Engineer: The target is three-finger toxin 3FTx-2 from Micrurus corallinus: ANTLFCDNSNVPSIRTRKRCLKNQKLCYKMTFFTPGFGWTQIKGCIHRCPESTPNEKYQCCSTDNCI

The starting binder is a nanobody: QVQLVESGGGLVQPGGSLRLSCAASGFTSSTIFETWVRQAPGKGPEWIATIDDDGGTAYADSTKGRFTISRDNAKNTLYLQMTSLKPEDTALYYCARVVYDERIGRHRFYRGPGTQVTVSS

Predicted complex (target, then binder):
């Protein structure tokens, strides 16, 4: 079985590549609003793509480093 | 319950140094990153520095070279070492953390109440 690889970004200026766990079949990008900062984004591996809310936007995809 | 509590603030003269601490308790979720933010009177929050779970760091231009973020995982404590302090560094400093909450499958943001730093003659 193929292991998914995703971009992993915990801060806009810090970026790495992450080997996903077996149950994590998606790469995600989550954008959230922080008062005073504006919009911040995080990238990584995830099992299931959460529904977006007005303050937390999720985008997911299923191929290596797709986001 | 999860809690972040800052300490180490106070009154200091220009050019001085302070070390802020942020003690964390009650967190069982995976931490994505930890950060320091400050808010001066009459201004919005200003990001200062971030450290991620791999130890990578990033700093705001306004404090680069003067402030250092670090973490002691054994004590579950985040630090901000501040040097060459200026009157414009006067602000409420608070720590914050983003975790992935496995129970709900979503990220969560937490922030402490802050510790006051006043740089004045």
């Amino acid at each position: 079985a193929n292991t998914l690889f995703c971009d992993n970004s915990n801060v806009p200026s810090i970026r790495t590549r992450k080997r996903c766990l077996k149950n994590q079949k998606l790469c995600y990008k989550m954008t959230f609003f922080t008062p005073g900062f504006g919009w911040t984004q995080i990238k990584g591996c995830i099992h299931r793509c959460p529904e977006s809310t007005p303050n937390e936007k999720y985008q997911c995809c299923s191929t290596d480093n797709c986001i | 319950q999860v809690q972040l509590v800052e300490s180490g603030g106070g009154l200091v003269q220009p050019g001085g140094s302070l070390r802020l601490s942020c003690a964390a308790s009650g967190f069982t979720s995976s931490t994505i990153f930890e950060t320091w933010v400050r808010q001066a009177p009459g201004k919005g929050p200003e990001w200062i520095a971030t450290i991620d779970d791999d130890g990578g760091t990033a700093y705001a231009d306004s404090t680069k070279g003067r402030f250092t973020i670090s973490r002691d995982n054994a004590k579950n404590t985040l630090y901000l070492q501040m040097t060459s302090l200026k009157p414009e560094d006067t602000a409420l400093y608070y720590c914050a953390r983003v975790v992935y909450d496995e129970r709900i499958g979503r990220h969560r943001f937490y922030r402490g109440p802050g510790t006051q730093v006043t740089v004045s003659s």

Where do they meet?

Analyst: The site includes target strand residues such as Tyr28, Met30, Ile42 and Glu56, plus loops around Asn10 and Arg48. Numbering is sequential along each chain, with no antibody scheme. All structures and outcomes here are computed predictions, not measurements.

Engineer: With the starting nanobody as the reference, what does D54Q/Y100H do?

Analyst: Asp54 in CDR2 grazes target Asn8 and Thr16, while Tyr100 in CDR3 rests against target Ile46. The pair is computed to be unfavorable. No reliable pose emerges, so neither mutation can be singled out.

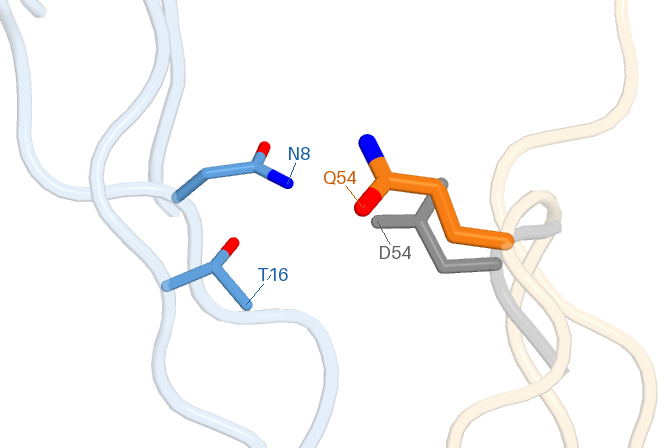
D54Q, with the old side chain gray, the new one orange, and target Asn8 and Thr16 blue. The close-ups each come from a single predicted structure, whose polar contacts are dashed; a bond that most other predictions lack is treated as absent in the text.

Engineer: What about F33Y in CDR1?

Analyst: Phe33 lies against target Asn10 and Ile42. The mutation is computed to be neutral, and the reference stays. Tyrosine keeps both partners, so its hydroxyl apparently adds little here.

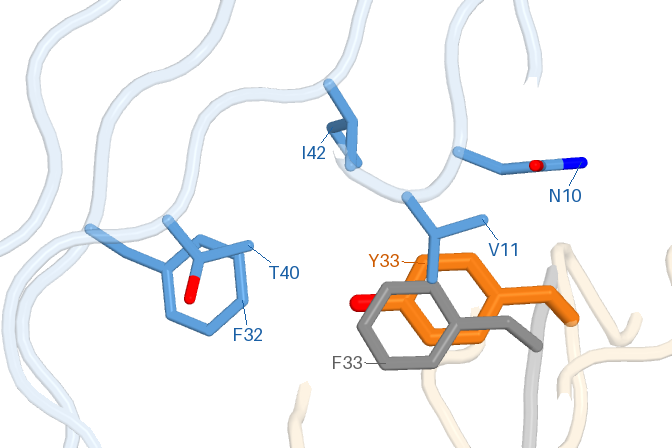
F33Y with target Asn10, Phe32 and Ile42.

Engineer: And R106E in CDR3?

Analyst: Arg106 touches the target's Pro50, hydrogen-bonds to its Glu51 backbone and forms a salt bridge with its Glu56. Reversing the charge is computed to be unfavorable. The pose becomes uncertain, plausibly because glutamate cannot donate that hydrogen bond and repels Glu56.

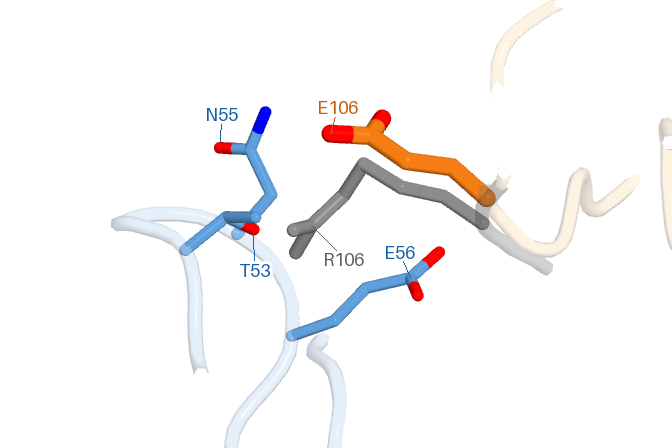
R106E, with the old binder laid onto the new pose, near target Thr53, Asn55 and Glu56.

Engineer: How does Y100L/H107F fare?

Analyst: Tyr100 contacts target Ile46. His107, also in CDR3, hydrogen-bonds to target Tyr28 and Tyr58 and nestles against Tyr28, Met30 and Ile42. This mutant is computed to be unfavorable, with no dependable pose. Phenylalanine lacks histidine's hydrogen-bonding nitrogens, though the leucine could also be responsible.

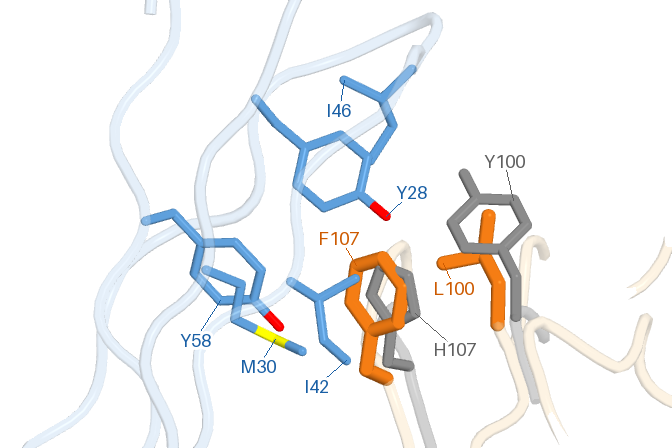
Y100L/H107F with target Tyr28, Met30, Ile46 and Tyr58.

Engineer: What happens with D52N/G105V?

Analyst: Asp52 in CDR2 meets target Asn10 and Ile14, and Gly105 in CDR3 just brushes target Pro50. Together the mutations are computed to be slightly favorable, giving a new reference. Asn52 keeps the Asn10 contact, Val105 reaches target Arg48 and Pro50, and binder Asp53 gains bonds to target Asn8 and Lys18. Either mutation could account for the gain.

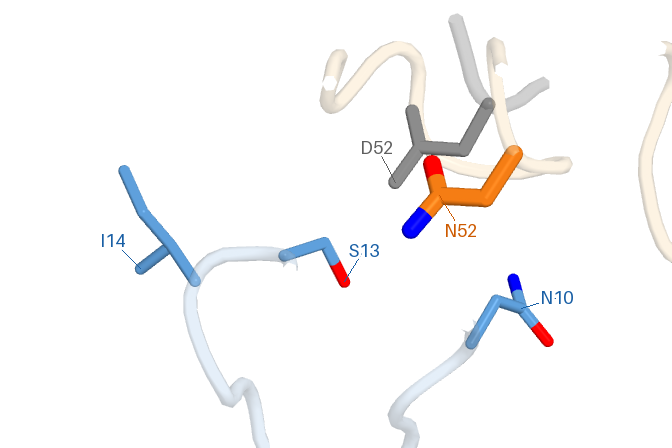
D52N with target Asn10, Ser13 and Ile14.

Engineer: And F33Y on this reference?

Analyst: Phe33 still touches target Asn10 and Ile42. Again the change is computed to be neutral, and it is not kept. Tyrosine contacts the same pair, suggesting that the shared ring does the work.

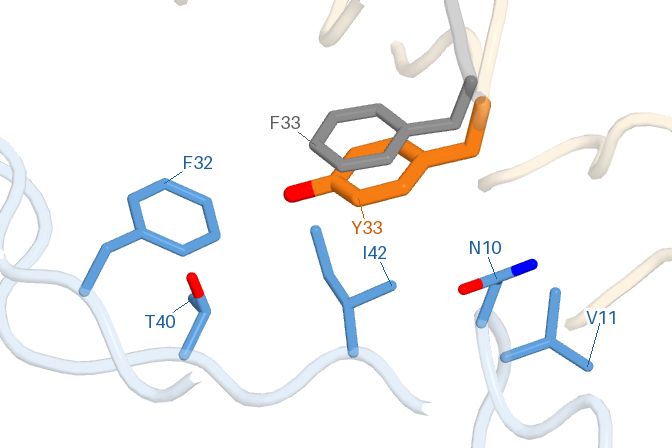
F33Y beside target Asn10, Val11 and Ile42.

Engineer: What does N52T do?

Analyst: Asn52 sits against target Asn10. Threonine there is computed to be unfavorable. It meets target Ile14 instead, the pose shifts, and binder Asp53 loses its bonds to target Asn8 and Lys18. Branching close to the backbone may fit this spot poorly.

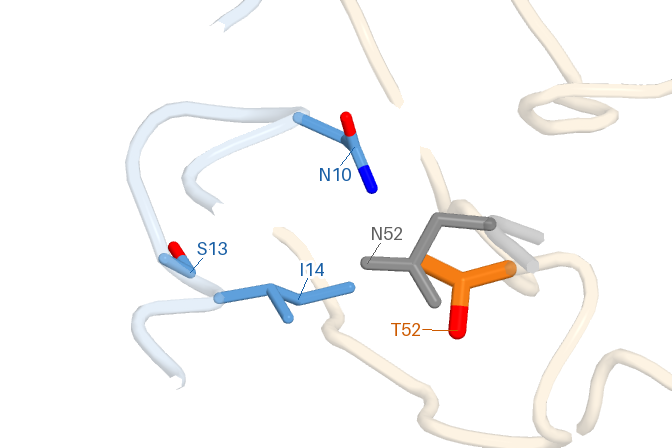
N52T with target Asn10, Ser13 and Ile14.

Engineer: How about I32L in CDR1?

Analyst: Ile32 hydrogen-bonds through its backbone to target Asn10. The swap is computed to be unfavorable. Leucine only skims target Tyr28 and Ile42, and CDR2 loses contacts with target Asn8, Asn10 and Val11. Isoleucine's shape may help seat both binder loops.

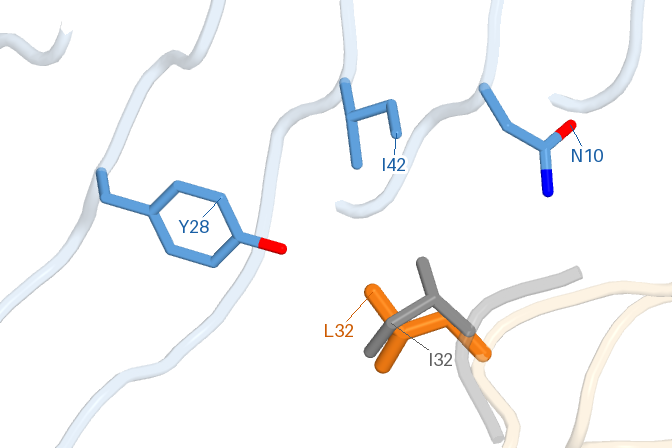
I32L with target Asn10, Tyr28 and Ile42.

Engineer: And V98L in CDR3?

Analyst: Val98 has no consistent target contact in the reference. The mutant is computed to be favorable and becomes the reference. Leu98 only grazes target Ile42, and binder framework Pro45 gains contact with target Gly36. These small changes do not clearly explain the result.

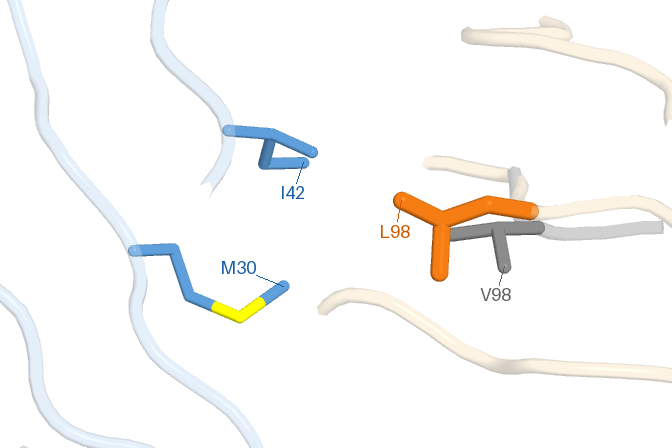
V98L with target Met30 and Ile42.

Engineer: What comes of F33S/R106D?

Analyst: Phe33 now lies against target Asn10 and Phe32, while Arg106 bonds to target Glu51 and Glu56. The combination is computed to be strongly unfavorable, and no trustworthy pose results. An acid near Glu56 probably hurts, as with R106E, while the cost of losing the ring cannot be separated out.

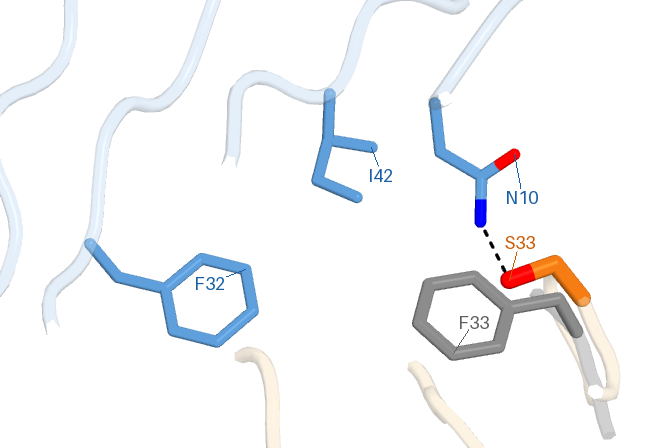
F33S with target Asn10, Phe32 and Ile42.

Engineer: What about G56Y in CDR2?

Analyst: Gly56 makes no lasting contact with the target. Tyrosine here is computed to be strongly favorable, and the reference takes it on. Its ring lies across target Ile14 and Thr16, and binder Asp54 gains a salt bridge with target Lys18. The large side chain probably covers surface that glycine leaves exposed.

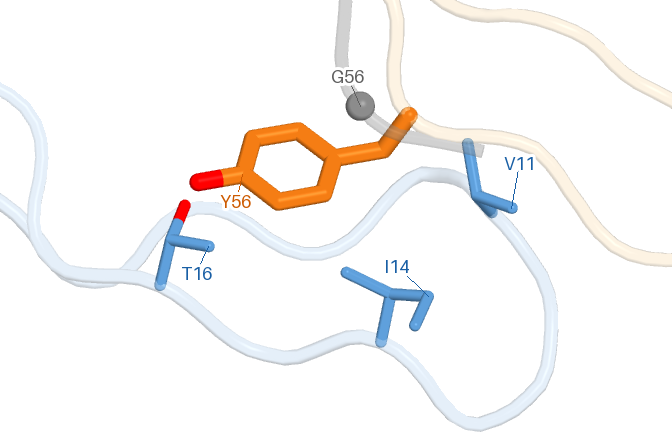
G56Y with target Val11, Ile14 and Thr16.

Engineer: And V105G?

Analyst: Val105 leans on target Arg48 and Pro50. Returning to glycine is computed to be unfavorable. Only a faint touch on Pro50 remains at this position, which suggests that valine's nonpolar bulk contributes in its own right.

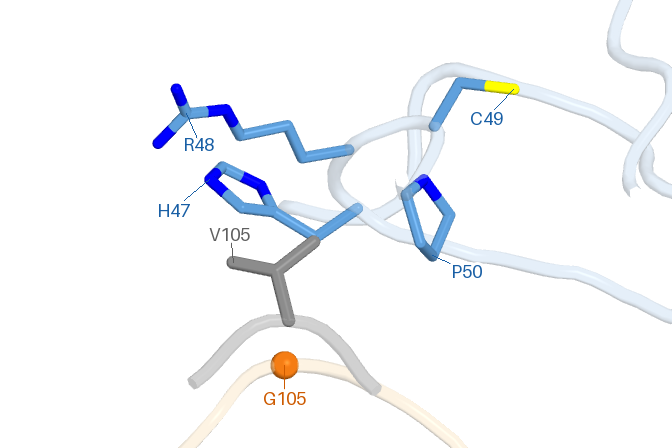
V105G with target Arg48 and Pro50.

Engineer: How does Y56D/Y100L compare?

Analyst: Tyr56 covers target Ile14 and Thr16. Tyr100 now contacts target Ile46 and His47, with hydrogen bonds to His47 and the Arg48 backbone. Replacing both is computed to be unfavorable. Asp56 retains only Ile14, and Leu100 only Ile46. Lost ring packing and lost hydrogen bonds may both matter, in unknown shares.

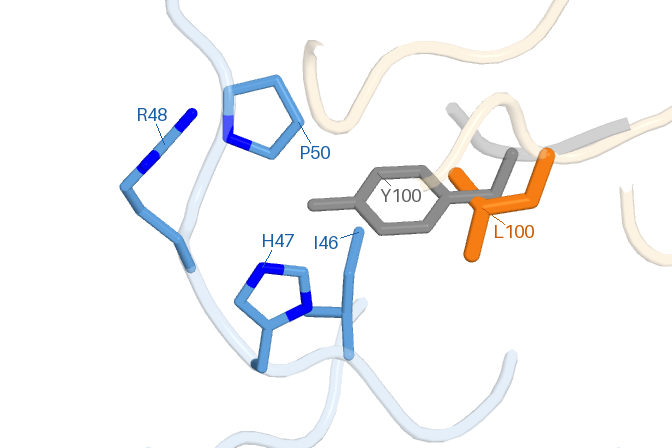
Y100L with target Ile46, His47 and Arg48.

Engineer: What does V105W do?

Analyst: Val105 spans target Arg48 and Pro50. The mutation is computed to be unfavorable. Tryptophan keeps only Arg48, while binder Tyr100 and Glu102 lose hydrogen bonds to target His47 and Asn23, respectively. Its bulk may displace the neighboring part of CDR3.

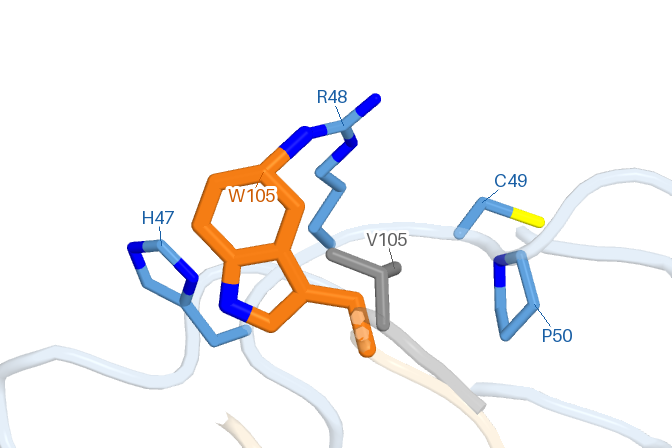
V105W with target His47, Arg48 and Pro50.

Engineer: And F33Y on the current reference?

Analyst: Here Phe33 rests on target Phe32. This time the mutation is computed to be favorable, and it is kept. Tyr33 contacts target Asn10, while binder Asn52 loses its packing there. The intervening mutations may have changed the ring's surroundings, but the contacts offer no clear explanation.

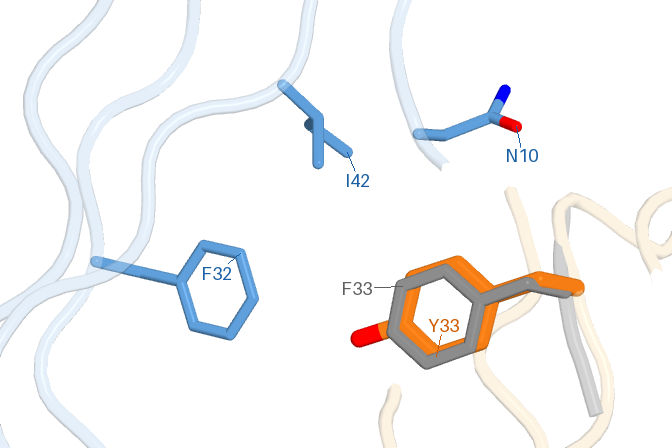
F33Y near target Asn10, Phe32 and Ile42.

Engineer: Which design is best overall?

Analyst: F33Y/D52N/G56Y/V98L/G105V, which is computed to be strongly favorable relative to the start and has a confidently predicted interface: QVQLVESGGGLVQPGGSLRLSCAASGFTSSTIYETWVRQAPGKGPEWIATINDDGYTAYADSTKGRFTISRDNAKNTLYLQMTSLKPEDTALYYCARLVYDERIVRHRFYRGPGTQVTVSS

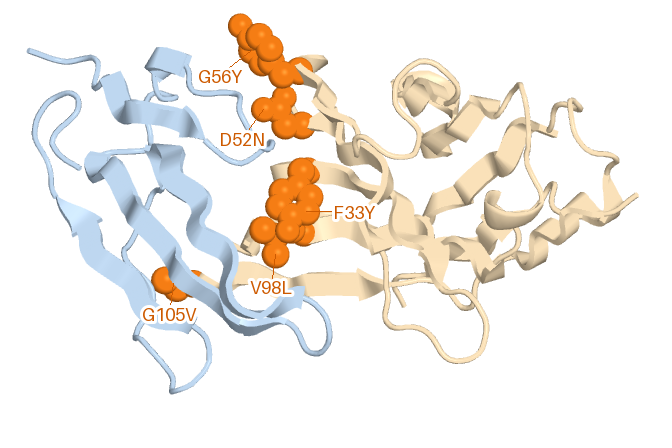
The final complex, with the target pale blue, the binder pale orange and the mutated side chains as orange spheres.

Engineer: What does this target want from a binder?

Analyst: The predictions favor a tyrosine at binder position 56 over target Ile14 and Thr16, with Asp54 paired with target Lys18. Around target Asn10 they favor binder Ile32, Asn52 and an aromatic residue at 33, where tyrosine's advantage depends on the background. Framework Val37, Pro45 and Trp47 supply a nonpolar surface for target Phe37.

In CDR3, they favor leucine at 98, a modest hydrophobic side chain at 105 against target Arg48 and Pro50, and a positive charge at 106 facing target Glu56. Two rings both pack and hydrogen-bond, Tyr100 at target His47 and His107 at target Tyr28 and Tyr58, though neither is mutated alone. The predictions argue against an acid at 106, glycine or tryptophan at 105, threonine at 52 and leucine at 32.